The starting design was an antibody Fv directed at an S-protein homolog from Linum tenue, possibly a single domain of that protein. It sat across several strands of the target and their adjoining loops, held mainly by its heavy chain.

Target sequence: MHVHVVNELSGGRAVTVHCKSKNNDMGVHVVPPGSEYQWRFRPNIFGNTIFWCHVAKGNVEVVFDAFNEEDKDPWERIHMDNTYWVARDDAVYLRQFWKNNNMVFWRKWP

Starting design: VH: QVQLQQSGPGLVKPSGTLSLTCAVSGASSSGYYVWSWVRQSPGRGLEWIGGIDNRRFTEYSPSLKSRVTMSVDQPKNQFSLHLTSVTAADTAVYYCARFSLISAYWGQGTLVTVSS VL: DIQLTQSPSSLSVSVGDRVTITCRASQADGITIAWYQQKPGKAPKLLLYANSLLQSGVPSRFSGSGSGTDFTLTISSLQPEDFATYYCQHDHQYSFFGGGTKVEIK

Here is the predicted structure of the unmutated complex.
Amino acid sequence: MHVHVVNELSGGRAVTVHCKSKNNDMGVHVVPPGSEYQWRFRPNIFGNTIFWCHVAKGNVEVVFDAFNEEDKDPWERIHMDNTYWVARDDAVYLRQFWKNNNMVFWRKWP
Amino acid sequence: QVQLQQSGPGLVKPSGTLSLTCAVSGASSSGYYVWSWVRQSPGRGLEWIGGIDNRRFTEYSPSLKSRVTMSVDQPKNQFSLHLTSVTAADTAVYYCARFSLISAYWGQGTLVTVSS
Amino acid sequence: DIQLTQSPSSLSVSVGDRVTITCRASQADGITIAWYQQKPGKAPKLLLYANSLLQSGVPSRFSGSGSGTDFTLTISSLQPEDFATYYCQHDHQYSFFGGGTKVEIK
């Protein structure tokens, strides 16, 4: 499985990303404009791997499950073992690259 | 706005138990945060005691691990520190704190003195 | 576990001086550093996170840099309100602090 967090903020702003699971802390990453943070992992044999991410711009942050094996409809989030999260000025979106890059609103910035 | 309000006794007898509570207001405990206790004594600076994350995983400072427990009361939006077998070396200002990726909120501090 | 060593432990300086404080990690494992300011009788205040990102409301005279094992906090021109003790902190999940640097008036 391959998860991406993409910075599409305007104004040259960075996105700060911290993702972790029960057993793995991926560390804090500052993502430049137009770049991404990505990682690979193998889901465990018990089918219960969850990665959650804090994603921040400026003085605001959101948190969400960037990967959750217990999701009931993975076809909406995962294609060819890839998941794309996109930070934009108004919100974090899920990108469905196989559906003509459809953008699903996910978490509004506070 | 997030506010952390500490409570608990400021005087503890040697060999007793130090007990402090931190009440959180202005936000829910939802999201990923680390609820922490930090203490500060003269000559030692800031010393992290331990933390509980929002998935209830706990971690304690190795030097205090045998004497410390922490807990969360989610209905009351409170978290607590218990430090057993205290000595004069445990005299300090104790802070509760909430750490996140881009923020840190601190309680007002509680001076706890260990004295007979 | 990673230890954080701050230097110097104290500084005697004048208003307008450039101040540099260092924080050294015992090993490089991709960590980032937060910096705090603490005045007597007050809780610490977050200045910077992720090595160099300023917290909201922090003056631009504060800056941070570094990677690997060596990190710095710089105050480009010290102001009267900047006399305080400064702490570095590892990623709050492991939440260790440096020993502190007291910045005091000469």

All structures and binding effects described here were calculated, and would have to be confirmed by experiment. Binder residues carry H: or L: for the heavy or light chain and are numbered sequentially along each chain; residues without a prefix belong to the target.

CDR-H3 laid H:Leu101 against Thr16, His18, Val28 and His54, and H:Ile102 against Ala56, Asn59, Val60 and Glu61, while H:Ser100 hydrogen-bonded to Glu61. In CDR-H1, H:Tyr32 lay among Lys20, Trp52 and His54. CDR-H2 placed H:Phe57 on Lys22 and H:Arg55 on Trp52, with a salt bridge to Asp65. From the light chain, L:Thr32 rested on Val28. Each candidate was compared with the baseline, meaning the best design up to that point.

## Candidate 1: heavy positions 31 and 57

H:G31D + H:F57Y was predicted to bind more tightly and became the baseline. H:Gly31 had only grazed Val63, and the aspartate found no lasting partner. H:Tyr57 kept the ring against Lys22, an arrangement suited to the long hydrocarbon stem of lysine. Meanwhile H:Tyr32 left Lys20 and His54 and now lay on Val63 and Phe64. The contacts did not reveal which substitution brought the gain.

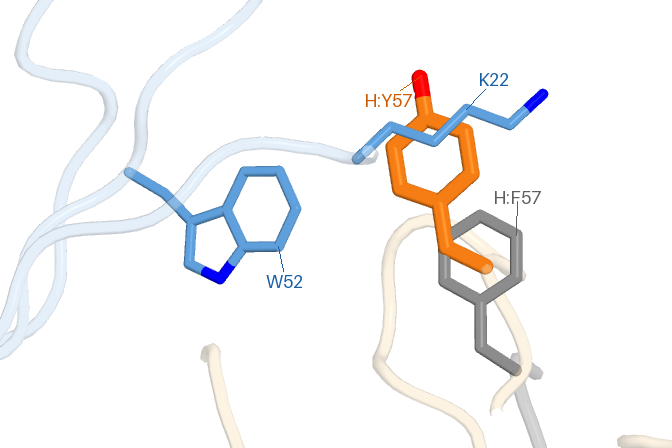
H:F57Y is shown beside Lys22 and Trp52, with the old side chain gray, the new one orange and target residues blue. Only one of the repeated predictions is pictured each time, with dashes for its possible hydrogen bonds; the text follows the consensus of the predictions, so the two can differ.

## Candidate 2: light positions 93 and 94

With L:Q93N + L:Y94I, predicted affinity was essentially unchanged, and the baseline stayed. In CDR-L3, the shorter asparagine gave up a faint contact with Asp25, and neither residue at position 94 engaged the target. H:Leu101 additionally reached Val55, without evident benefit.

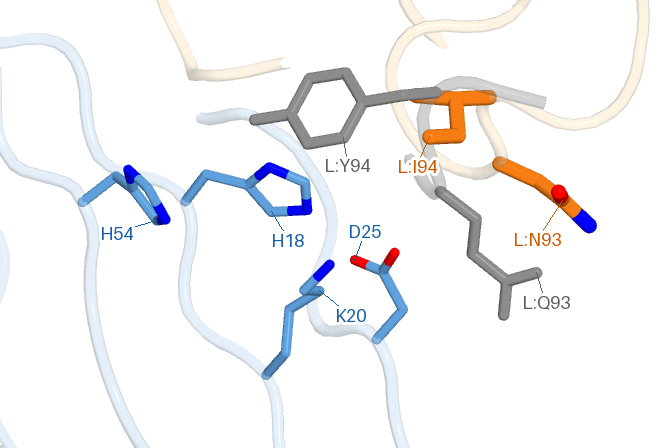
L:Q93N + L:Y94I is shown with His18, Lys20, Asp25 and His54.

## Candidate 3: heavy 32 and light 93

H:Y32V + L:Q93Y ranked level with the baseline and was not kept. Valine covered Val63 and Phe64 as tyrosine had, suggesting that this nonpolar patch did not require an aromatic partner. L:Tyr93 lay against Lys22 where the glutamine had merely brushed Asp25, but the pair brought no net gain.

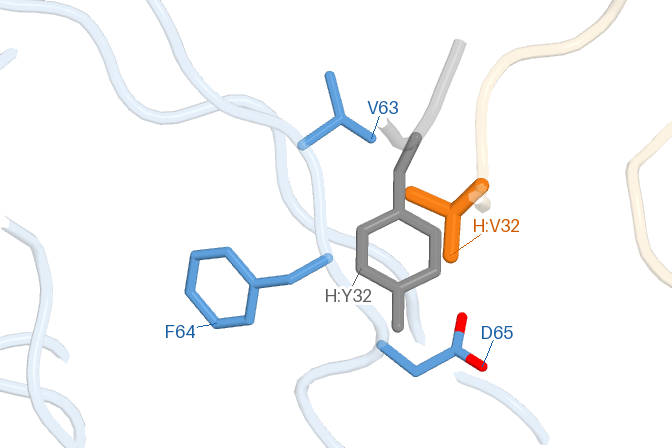
H:Y32V is shown near Val63, Phe64 and Asp65, with the old binder laid onto the new pose.

## Candidate 4: heavy 101 and light 92

Predicted affinity fell with H:L101T + L:H92F, and the pair was dropped. H:Leu101 had spanned Thr16, His18, Val28, His54 and Ala56, with a backbone hydrogen bond to Glu61. The smaller, more polar threonine retained only His18. L:Phe92 also lost the histidine's contact with Asp25. Poorer filling of the leucine's site was the likelier cause, although both substitutions could have contributed.

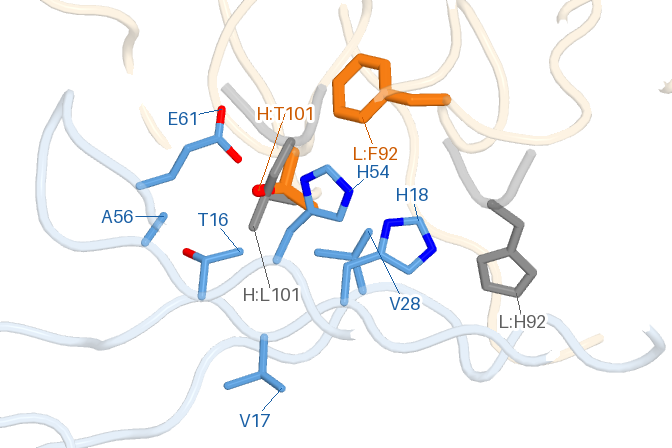
L:H92F + H:L101T is shown with Thr16, Val17, His18, Val28, His54, Ala56 and Glu61.

## Candidate 5: heavy positions 34 and 102

H:V34Y + H:I102K was expected to be a much weaker binder and was discarded. Its placement on the target was uncertain, so no new contacts could be read. H:Ile102 had fitted against Ala56, Asn59, Val60 and Glu61, and lysine may have suited that partly nonpolar surface poorly despite the nearby acid. H:Val34 had no steady target contact, but a bulky tyrosine there could have disturbed the antibody's own loops.

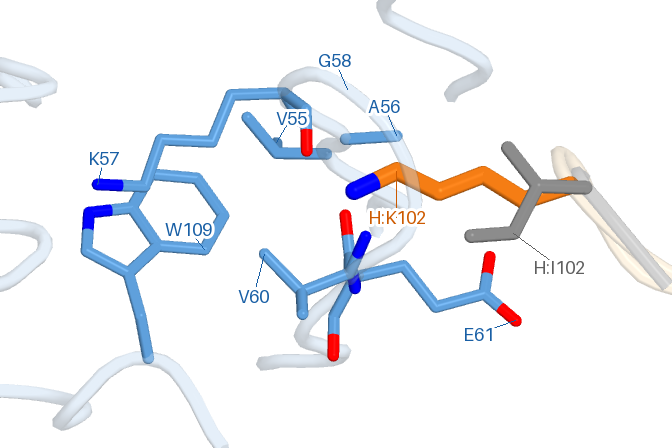
H:I102K is shown near Ala56, Val60 and Glu61, with the variant laid onto the earlier design's pose.

## Candidate 6: heavy 57 and light 50

H:Y57I + L:A50T ranked far lower, leaving the baseline in place. The modelled complex had no reliable arrangement. Isoleucine removed the flat ring that had covered Lys22, while threonine added a branch in CDR-L2 where alanine had just reached Val28. Either lost packing or new crowding might have been responsible.

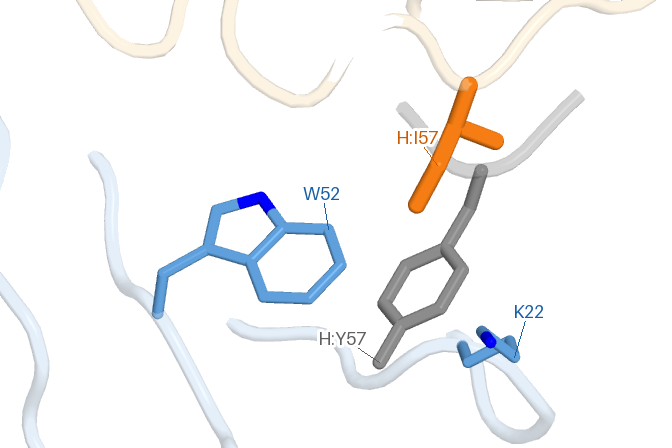
H:Y57I is shown with Lys22 and Trp52.

## Candidate 7: heavy positions 33, 53, 100 and 103

Predicted affinity was lower for H:Y33F + H:D53E + H:S100T + H:S103P, which was set aside. H:Phe33 kept His54 and added Glu61. Unlike the shorter aspartate, H:Glu53 formed a salt bridge with Lys20 and hydrogen bonds to Trp52 and His54. H:Thr100 preserved the bond to Glu61, H:Pro103 lost a marginal contact with it, and the Asp65 salt bridge passed from H:Arg55 to H:Arg56.

These richer contacts did not explain the decline. Proline or the branched threonine may have strained CDR-H3, but neither was tested alone.

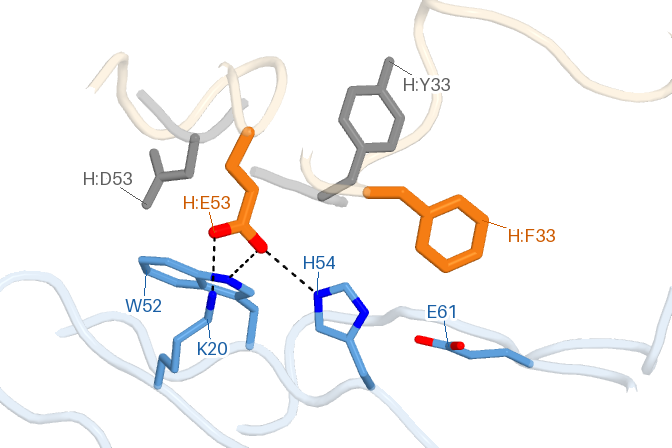
H:Y33F + H:D53E is shown with Lys20, Trp52, His54 and Glu61.

## Candidate 8: heavy positions 32 and 100

H:Y32L + H:S100R was predicted to bind far more weakly and was not adopted. No dependable binding geometry emerged. Leucine preserved the nonpolar character that had served on Val63 and Phe64, where valine had been tolerated. Suspicion therefore fell on the arginine, which replaced a compact hydrogen-bond partner of Glu61 with a long, charged one.

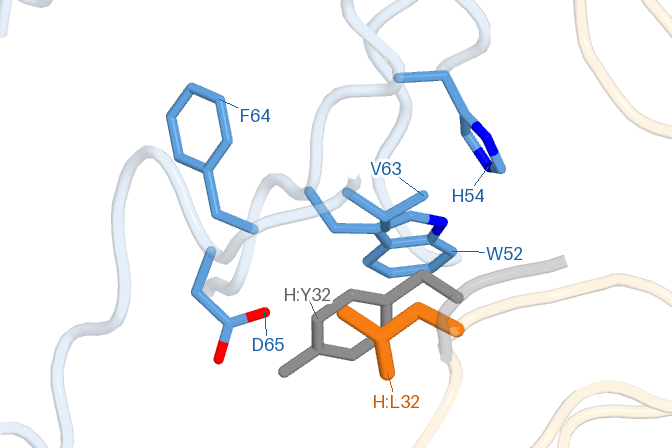
H:Y32L is shown with Trp52, His54, Val63, Phe64 and Asp65.

## Candidate 9: heavy 53 and light 94

H:D53P + L:Y94H made no appreciable difference to predicted affinity, so the baseline stood. Neither position held the target before or after. Nearby in CDR-H2, H:Asn54 settled on Trp52 and H:Arg56 on Ile50, while H:Arg55 lost its salt bridge to Asp65. The loop appeared able to trade contacts at little cost.

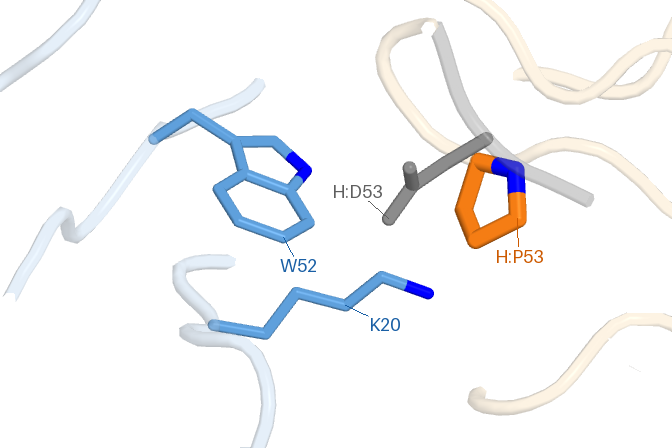
H:D53P is shown with Lys20 and Trp52.

## Candidate 10: light positions 50 and 91

L:A50M + L:D91W was expected to bind about as well as the baseline and was not retained. Both larger side chains turned glancing contacts into packing: L:Met50 met Thr16, and L:Trp91 met His18. Hydrogen bonds also appeared from H:Tyr33 to Glu61, L:Gly30 to Val28 and L:Gln93 to Asp25, the latter two involving backbone. There was evidently room here, but filling it earned nothing overall.

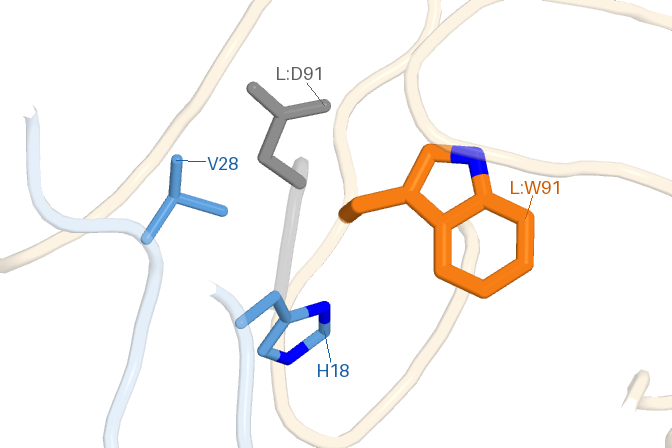
L:D91W is shown with His18 and Val28.

## Candidate 11: heavy 33 and 104, light 33 and 93

Predicted affinity held steady with H:Y33F + H:A104G + L:I33P + L:Q93L, and none was carried forward. H:Phe33 extended the ring's contact from His54 to Glu61 and Val63, suggesting that the tyrosine hydroxyl was dispensable. L:Leu93 exchanged a light touch on Asp25 for packing against Lys22. The other substituted positions remained out of contact, and H:Arg56 again took over Asp65 from H:Arg55.

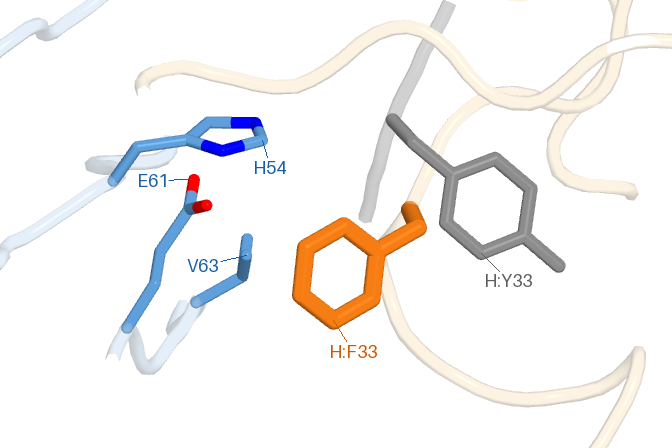
H:Y33F is shown with His54, Glu61 and Val63.

## Candidate 12: heavy 57 and light 56

H:Y57H + L:S56M ranked lower and was abandoned. The smaller, more polar histidine ring scarcely reached Lys22, which tyrosine had covered. In CDR-L2, methionine rested on Asn59 more fully than serine had. The result was consistent with a need for a larger ring at H:57, although the methionine's effect could not be separated.

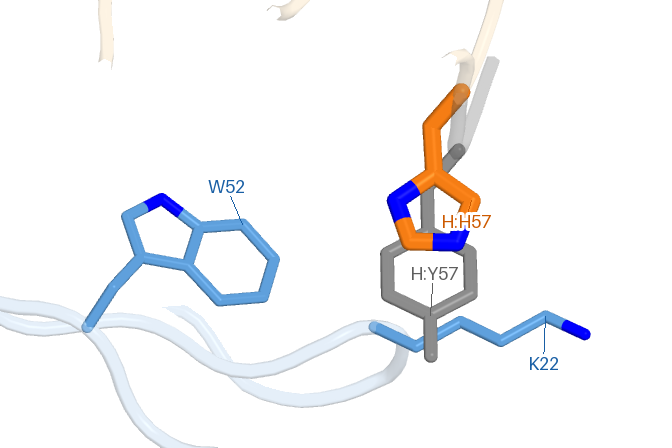
H:Y57H is shown with Lys22 and Trp52.

## Candidate 13: heavy 32 and 59, light 91 and 93

Predicted affinity rose with H:Y32L + H:E59Y + L:D91E + L:Q93N, which became the baseline. H:Leu32 kept Val63 but not Phe64. Where H:Glu59 had made no steady contact, tyrosine hydrogen-bonded to Lys20 and the backbone of Lys22. L:Glu91 rested on Val28 instead of skimming His18, and L:Asn93 gained a hydrogen bond to Lys20 and a backbone hydrogen bond with Asp25. H:Asp53 also formed a salt bridge with Lys20, and H:Asn54 bonded to Trp52.

The polar network around Lys20 plausibly helped, but credit belonged to the set; L:Q93N had brought no gain in candidate 2. The tolerance of H:Leu32 here also strengthened the case against the arginine in candidate 8.

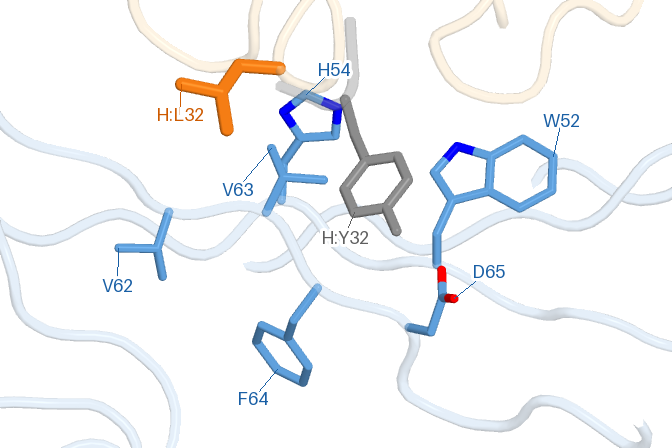
H:Y32L is shown with Trp52, His54, Val62, Val63, Phe64 and Asp65.

## Candidate 14: heavy 32 and 100, light 32 and 56

Predicted affinity fell sharply with H:L32D + H:S100R + L:T32I + L:S56Y, and the baseline was kept. The candidate could not be placed with confidence. Aspartate put a charge where leucine had covered Val63, and arginine again displaced the serine bonded to Glu61. The light-chain substitutions enlarged residues beside Val28 and Asn59. The heavy-chain changes seemed the more probable causes, though none was isolated.

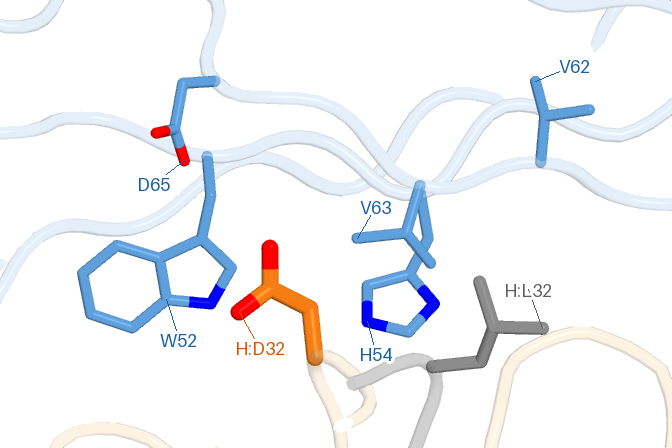
H:L32D is shown near Trp52, His54, Val62, Val63 and Asp65, with the variant laid onto the earlier design's pose.

## Candidate 15: heavy positions 57 and 100

H:Y57D + H:S100R was expected to be a far weaker binder and was discarded. Both residues found opposite charges, H:Asp57 pairing with Lys22 and H:Arg100 with Glu61. Yet the tyrosine's packing on Trp52 disappeared, as did the links from H:Asp53 to Lys20 and from H:Asn54 and H:Arg55 to Trp52. Salt bridges carry a cost in displaced water, and these apparently could not repay the disruption of CDR-H2.

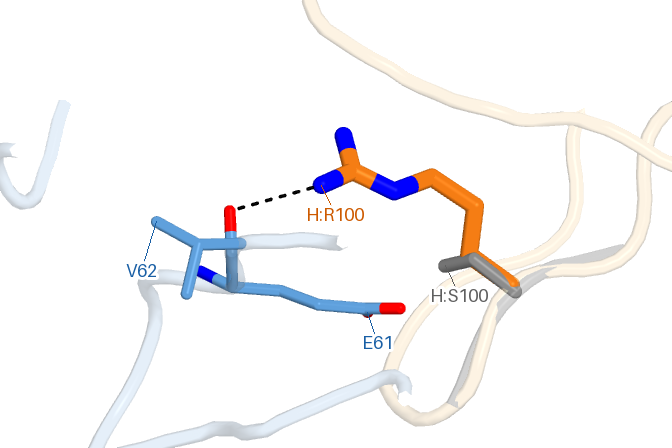
H:S100R is shown with Glu61 and Val62.

## Candidate 16: heavy 55 and light 53

H:R55K + L:L53I was predicted to bind more tightly and was adopted. Lysine relinquished the arginine's packing on Ile50 and Trp52 and its salt bridge to Asp65. L:Ile53 only brushed Thr16 and Val30, where leucine had lain against Val30.

The gain may have come from neighbours resettling, since the substituted residues themselves lost contact. H:Leu32 reached Phe64, H:Tyr33 reached Val63, and H:Asp53 replaced H:Asn54 in hydrogen bonding to Trp52. Asp65 was now held by H:Asn54 and H:Arg56, although H:Tyr59 lost its bond to Lys20 and H:Leu101 left Val55.

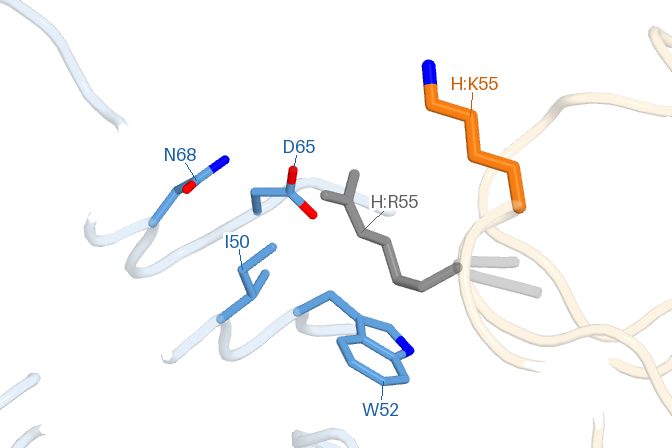
H:R55K is shown with Ile50, Trp52, Asp65 and Asn68.

## The final design

Candidate 16 was the best overall, with a confidently modelled interface and a predicted affinity far above the starting design's. It carried H:G31D + H:Y32L + H:R55K + H:F57Y + H:E59Y + L:L53I + L:D91E + L:Q93N.

Final design: VH: QVQLQQSGPGLVKPSGTLSLTCAVSGASSSDLYVWSWVRQSPGRGLEWIGGIDNKRYTYYSPSLKSRVTMSVDQPKNQFSLHLTSVTAADTAVYYCARFSLISAYWGQGTLVTVSS VL: DIQLTQSPSSLSVSVGDRVTITCRASQADGITIAWYQQKPGKAPKLLLYANSILQSGVPSRFSGSGSGTDFTLTISSLQPEDFATYYCQHEHNYSFFGGGTKVEIK

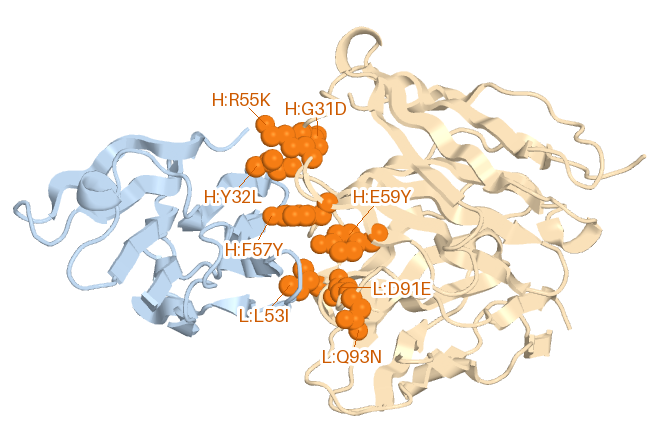
The whole final complex is shown with the target pale blue, the binder pale orange and side chains that differ from the start as orange spheres.

## What the target wanted

The predictions favored an intact CDR-H3 core: a small hydroxyl side chain at H:100 for Glu61, leucine at H:101 across the His18, Val28 and His54 surface, and isoleucine at H:102 beside Val60. They also favored a nonpolar residue at H:32 for Val63 and Phe64, an aromatic ring at H:33 on His54, and a large ring at H:57 over Lys22 and Trp52.

Polar contacts surrounded this packing, with H:Asp53 on Lys20, H:Tyr59 on the Lys22 backbone, and H:Asn54 and H:Arg56 on Asp65. The light chain supported the edge around Asp25 and Val28 and tolerated varied side chains at L:91, L:93 and L:94.

The changes to avoid, all judged in combination with others, were arginine at H:100, a smaller polar residue at H:101, charge at H:32 or H:102, bulk at H:34, and loss of the large ring at H:57. Added contacts, even salt bridges, did not reliably raise predicted affinity, and every favored candidate left the CDR-H3 core unchanged.